Shaping a minibinder against a bacterial (p)ppGpp synthetase/hydrolase

The target comes from a Bacteroidota bifunctional (p)ppGpp synthetase/guanosine-3',5'-bis(diphosphate) 3'-pyrophosphohydrolase. Its site is a largely hydrophobic helical surface bordered by loops and polar residues. Every structure and outcome here is computed, and none is measured.

Target sequence: MIFKAIQFAAEKHSGQFRKGTNIPYMYHLMNVMKLLCDFDCTDEVITAGILHDVLEDTATTTEELERHFGKEVTSIVINDSEANKSLPWKTRKEITIQELNTTPLSSLYVAFADKFDNITAIDKDYTSIGEPFWSRFNAQKKEQLWYYSSLYAIFSNRLTSRNNQIDICLNKMKAILERLMLS

Starting 71-residue binder: MEELEEISEEALEEVKEKPTNLREALEELYEFFEALIEILIEPEGYSVEDVLEVFLQDYLPSLQKWEERQQ

The predicted pose of the binder on its target:
Amino acid sequence: MIFKAIQFAAEKHSGQFRKGTNIPYMYHLMNVMKLLCDFDCTDEVITAGILHDVLEDTATTTEELERHFGKEVTSIVINDSEANKSLPWKTRKEITIQELNTTPLSSLYVAFADKFDNITAIDKDYTSIGEPFWSRFNAQKKEQLWYYSSLYAIFSNRLTSRNNQIDICLNKMKAILERLMLS
Amino acid sequence: MEELEEISEEALEEVKEKPTNLREALEELYEFFEALIEILIEPEGYSVEDVLEVFLQDYLPSLQKWEERQQ
Repeated sequence: MIFKAIQFAAEKHSGQFRKGTNIPYMYHLMNVMKLLCDFDCTDEVITAGILHDVLEDTATTTEELERHFGKEVTSIVINDSEANKSLPWKTRKEITIQELNTTPLSSLYVAFADKFDNITAIDKDYTSIGEPFWSRFNAQKKEQLWYYSSLYAIFSNRLTSRNNQIDICLNKMKAILERLMLS
Repeated sequence: MEELEEISEEALEEVKEKPTNLREALEELYEFFEALIEILIEPEGYSVEDVLEVFLQDYLPSLQKWEERQQ
């Protein structure tokens, strides 16, 4: 199941790169897989983590996803996908923040791994490039930091003390946010 | 080309002997993929397509065959 998901994601995300880089998008998905393994998640949660953007970023349908990976994996991917991409950026993120307060734990692990990898990548790039880094995003630095701080509050509230590796990642996310806010 | 082939051959040989369960195999898969990404950062002339081909056509299928043998 997991190796099949890696192959499927590689095909669906072919030619996709991390924004502003020549790094294949698969690197993000492999990092998410690694984090979910470290968090001792189930095979279904790890599979969903690898696939978490196929509905948003590719032509993959929910029917195709269910045919290949079943209902449980598909449900997790749906829960981690934005329902309406036509809404303004801030409205979409407010909806995401609200939904994460009540989303099932399986979907919350995937969301945490995804956003932790994103903030780690932001921290690395900001450390290297400085303030010009923020020009890569549609939203300004202030809005990005608002979003990730809001996410951190939810992740900390719901995930603290569930797993030692999660706690380590929560502490790292907090430290990154504090550093970026002072810059 | 020769550096990528050498890395690929070494990794494929390790797959034959090392993983004892799925989580160990995923750990090795991740480490191999990370090594491939490091090649892209260096000025070696490898394309993203070449690097991903090694991963998708050689290494990942070897682990899928390993998984089938565990059944």

Each trial alters the running best, whose second and third helices face the target.

The first swap, F33M, replaces a second-helix ring lying against the target's M26, Y27 and M30. Does predicted binding rise, fall or hold? It holds, and the swap is not kept. Methionine loses M26 but still reaches Y27 and M30, so a long, flexible hydrophobe seems an adequate substitute.

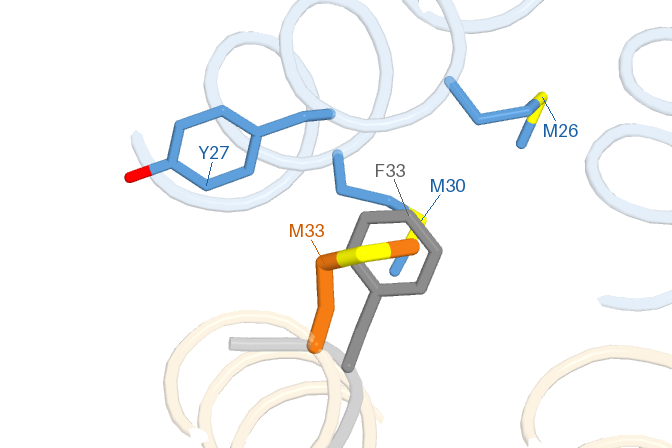
F33M beside target M26, Y27 and M30, with the old side chain gray, the new one orange and target residues blue. These views use one predicted model apiece and draw its polar contacts as dashes; the text follows the consensus of the predictions, so the two can differ.

E34L replaces a glutamate that only grazes the target's Y27. Does it strengthen the modelled hold? Yes, and it joins the running best. Leucine rests against Y27, probably covering the aromatic ring better than a charged group can.

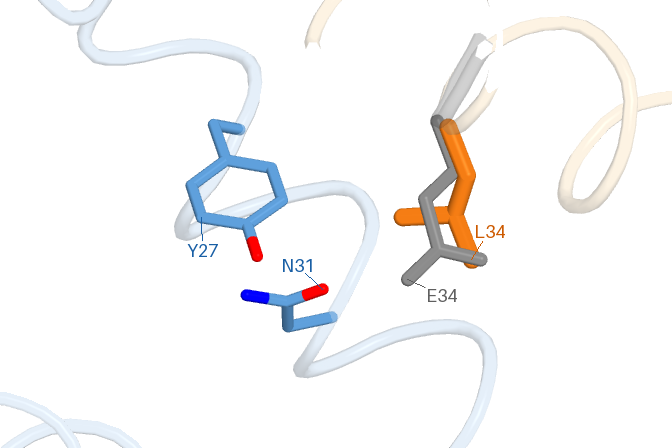
E34L with target Y27 and N31.

R23V/F33L/L56D alters an arginine bonded to the target's C41 backbone and D43, the ring at binder position 33, and a leucine against target A10. Is it predicted to be beneficial? No, it is highly detrimental, leaving no reliable docking arrangement. Lost polar bonds, a shorter hydrophobe and a buried charge could each contribute.

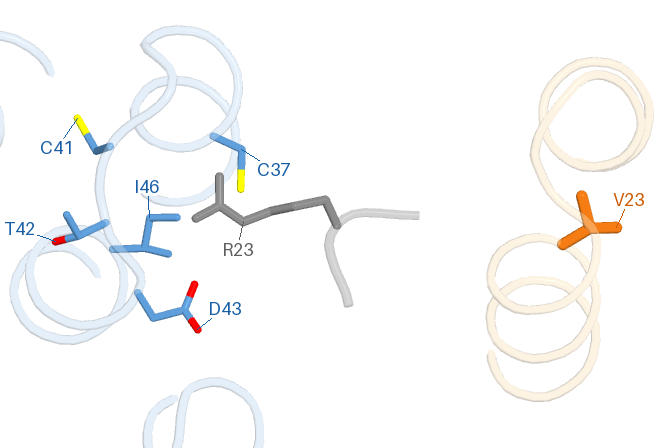
R23V, laid onto the earlier design's pose, with target C37, C41, T42, D43 and I46.

L22Q/V48H replaces a leucine on the target's F3 and a valine on its F17 and P24. Is the binder expected to bind more or less avidly? Much less avidly. Glutamine leaves F3 and merely brushes target I2 and D43, while histidine keeps valine's partners and hydrogen-bonds to the target's N22 backbone. This trial alone cannot apportion the loss.

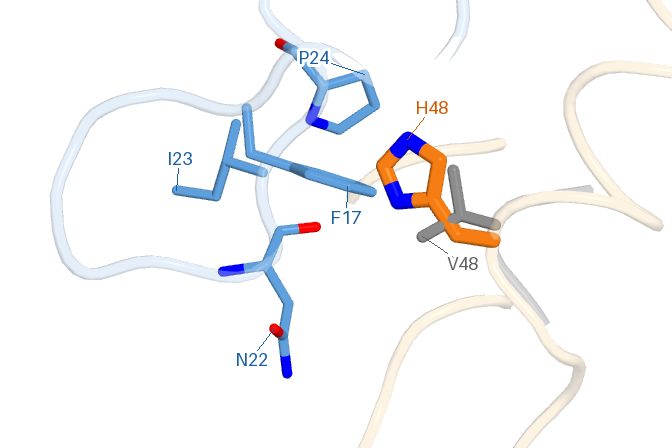
V48H with target F17, N22, I23 and P24.

What is the computed verdict on V48H alone, again replacing the valine against target F17 and P24? Unfavorable: weaker binding, despite the hydrogen bond to target N22. A compact hydrophobe probably suits this loop better. The drop is smaller than with the pair, suggesting that L22Q carries its own cost.

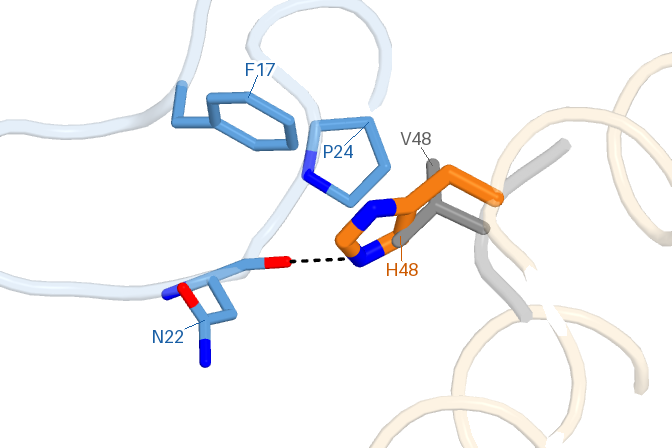
V48H with target F17, N22 and P24.

L26M/L60I/E67K changes three residues touching the target's F3; binder L26 also meets target I2 and C37, and L60 meets target I6 and Q7. Which way does predicted binding go? Sharply down, with no dependable placement of the binder. The surface around F3 may be sensitive to shape or charge, but no swap is isolated.

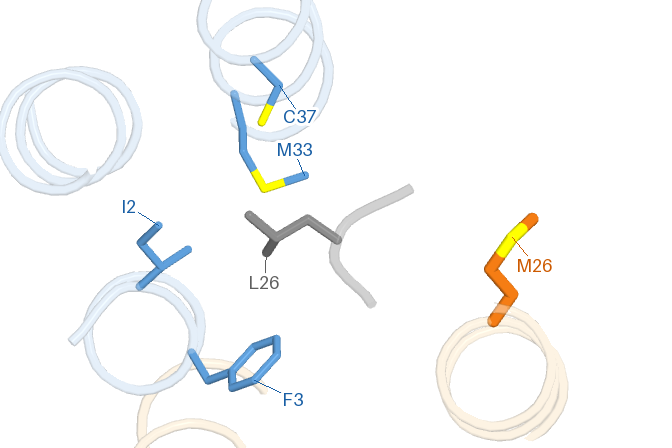
L26M, laid onto the earlier design's pose, with target I2, F3, M33 and C37.

L29I/Y30H/L60K replaces a leucine on target F3, I6 and M30, a tyrosine that lies along target M30 and K34 and hydrogen-bonds to N31, and the leucine on target F3, I6 and Q7. Does the modelled grip tighten? No, it weakens greatly, and the complex becomes uncertain. Lysine in a greasy patch is one plausible cause among the three.

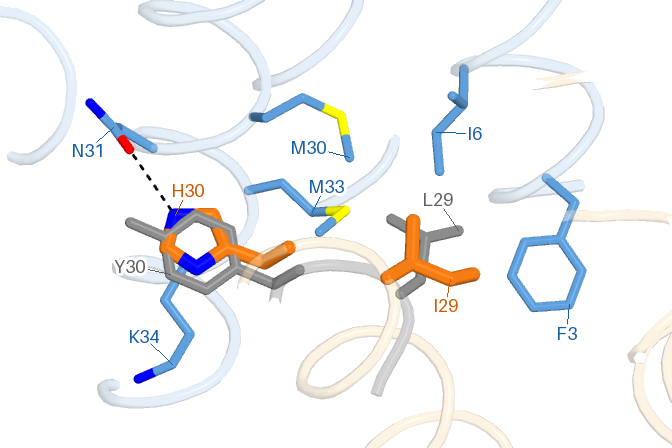
Y30H and L29I with target F3, I6, M30, N31, M33 and K34.

L29F enlarges the leucine touching target F3, I6 and M30. Does it help predicted engagement? No, it does substantial harm. The ring keeps the same partners, but binder L40 loses target P24 while the third helix gains target M1 and Q7. The extra bulk may shift the binder's seating.

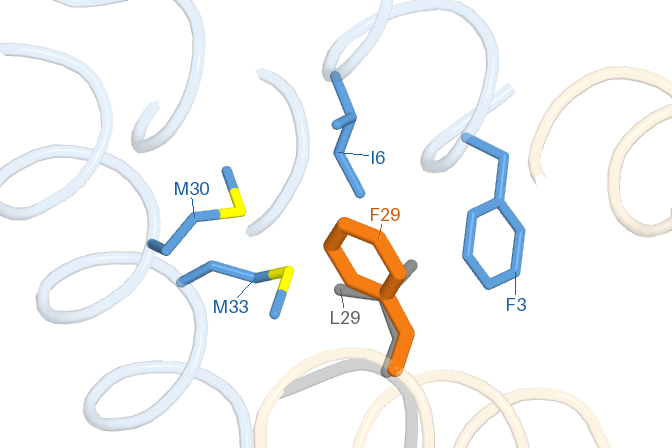
L29F with target F3, I6, M30 and M33.

K18E/S62I/L63F changes two residues with no lasting target contact and a third-helix leucine on target F3. Is modelled binding more or less avid? More avid, and all three are carried forward. Binder E18 and I62 make no stable contact either, while F63 meets F3. Ring-to-ring packing is an appealing explanation, though indirect effects from the other swaps remain possible.

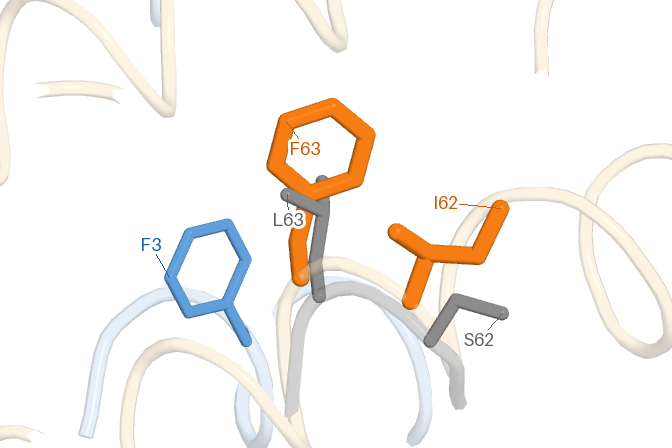
L63F and S62I with target F3.

L52F/L60Q/E67M replaces a leucine on target P24 and M26, the leucine on target F3, I6 and Q7, and a glutamate against F3. What is the predicted verdict? Strongly unfavorable. Binder F52 trades target P24 for A10 and M67 stays on F3, but Q60 has no persistent partner. Losing that leucine's coverage likely matters, although it is not tested alone.

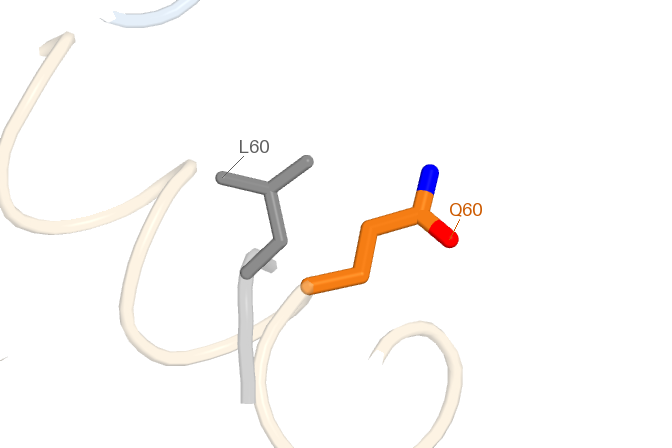
L60Q, with the old binder laid onto the new pose and no target residue close enough to draw.

L26F/L29D replaces two leucines on target F3, the first also reaching target I2, M33 and C37. How does computed binding respond? It falls steeply, and no convincing bound position emerges. Crowding by the ring, burial of aspartate or both could be responsible.

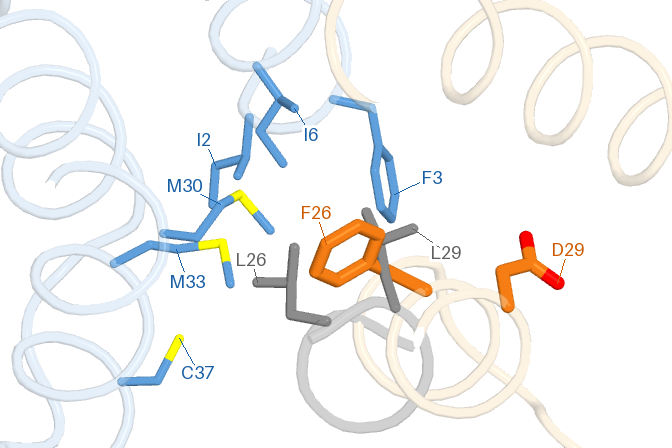
L26F and L29D, laid onto the earlier design's pose, with target I2, F3, I6, M30, M33 and C37.

R23K/L26A shortens the arginine bonded to target C41 and D43 and the leucine spanning target I2, F3, M33 and C37. Is the predicted hold stronger? No, it is weaker. Lysine gives up arginine's bonds for a salt bridge with target D40 and contact with C37, while alanine retains only F3 and M33. Either change could explain the decline.

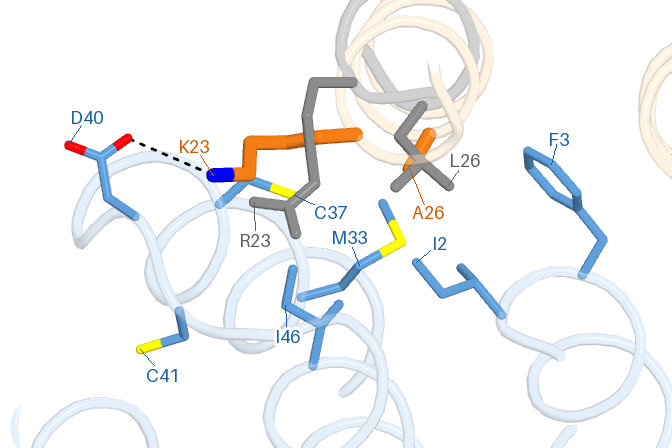
L26A and R23K with target I2, F3, M33, C37, D40, C41 and I46.

E27L/P43T replaces a glutamate near the target's D38 and a loop proline with no regular target contact. Is it beneficial in the model? Yes, and both swaps enter the running best. Leucine lies against target K34, while threonine also lacks a steady partner. Relief of like-charge repulsion and packing along the lysine's hydrocarbon stem are plausible reasons, though threonine may contribute.

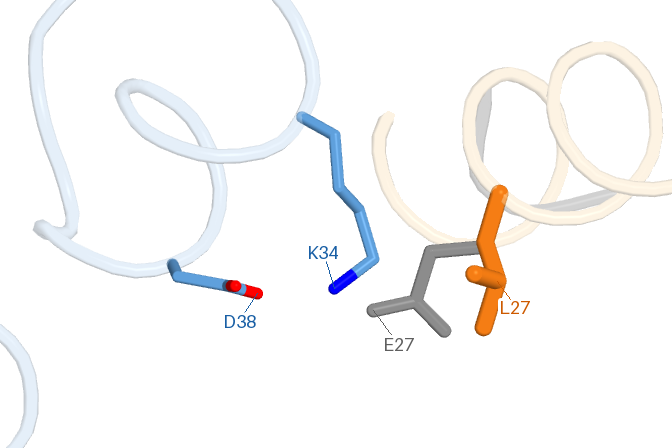
E27L with target K34 and D38.

F33L, now alone, replaces the ring on target M26, Y27 and M30. Does expected avidity grow or shrink? It shrinks. Leucine keeps only M30. Since methionine keeps Y27 too and is tolerated in an earlier design, reach seems to matter more than aromaticity.

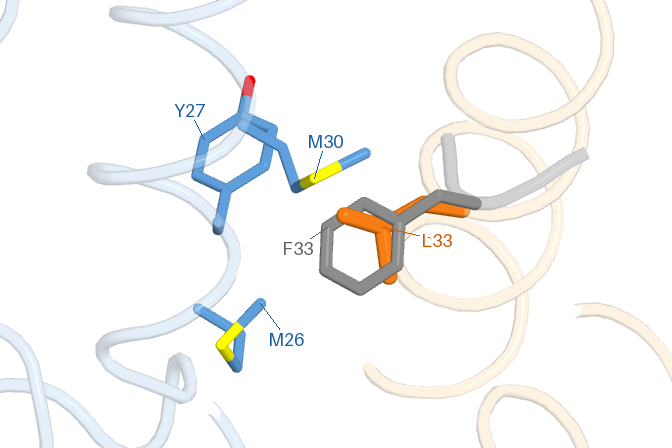
F33L with target M26, Y27 and M30.

L22A/E44L replaces the leucine on target F3 and a loop glutamate with no consistent target contact. What is the modelled verdict? Unfavorable. Alanine scarcely reaches F3, and binder L44 finds no lasting partner. As with L22Q, uncovering F3 is a likely cost, though the loop swap cannot be excluded.

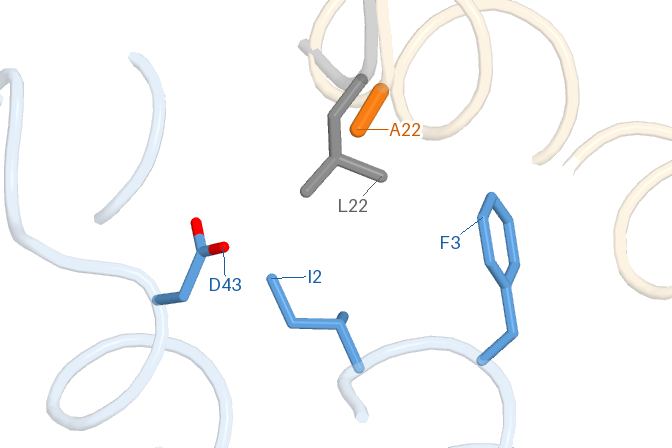
L22A with target I2, F3 and D43.

L29F returns on the updated binder, where the leucine touches target F3 and M30. Is predicted binding increased, decreased or unchanged? Greatly decreased. The ring meets F3 and I6 but loses M30, and binder L34 and L52 lose target Y27 and M26, respectively. Again, excess bulk seems to disturb the wider fit.

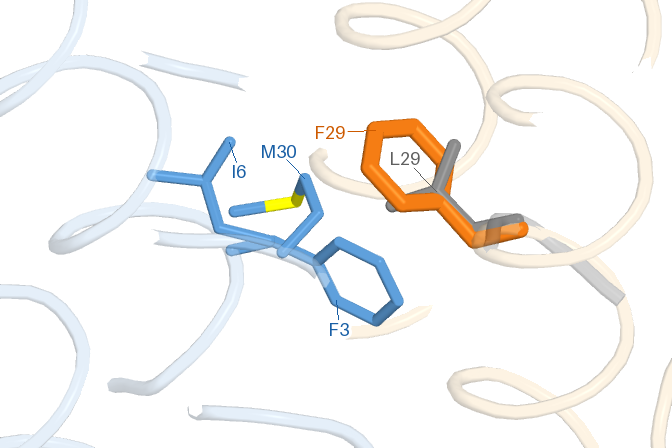
L29F with target F3, I6 and M30.

The overall best carries K18E/E27L/E34L/P43T/S62I/L63F. It has a confidently modelled interface and is predicted to bind far better than the starting design.

Final sequence: MEELEEISEEALEEVKEEPTNLREALLELYEFFLALIEILIETEGYSVEDVLEVFLQDYLPIFQKWEERQQ

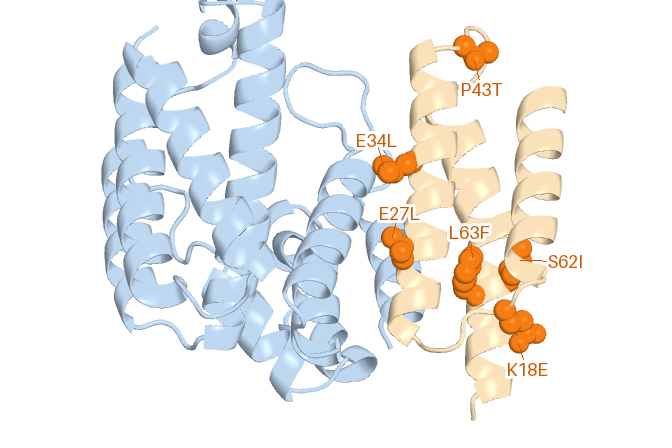
The final complex, with the target pale blue, the binder pale orange and side chains that differ from the start as orange spheres.

So what does this target want? The predictions favor hydrophobic cover around its F3, supplied by binder leucines 22, 26, 29 and 60 and phenylalanine 63. They favor a long hydrophobe at binder position 33, leucines at 34 and 27 against target Y27 and K34, and a compact valine at 48 against target F17 and P24. The best design also keeps binder R23 bonded to target C41 and D43, and binder Y30 bonded to target N31.

The clearest things to avoid are phenylalanine at binder position 29, leucine at 33 and histidine at 48. Combined swaps also argue, less firmly, against polar or undersized side chains in the leucine positions around target F3, and against an acid beside target D38.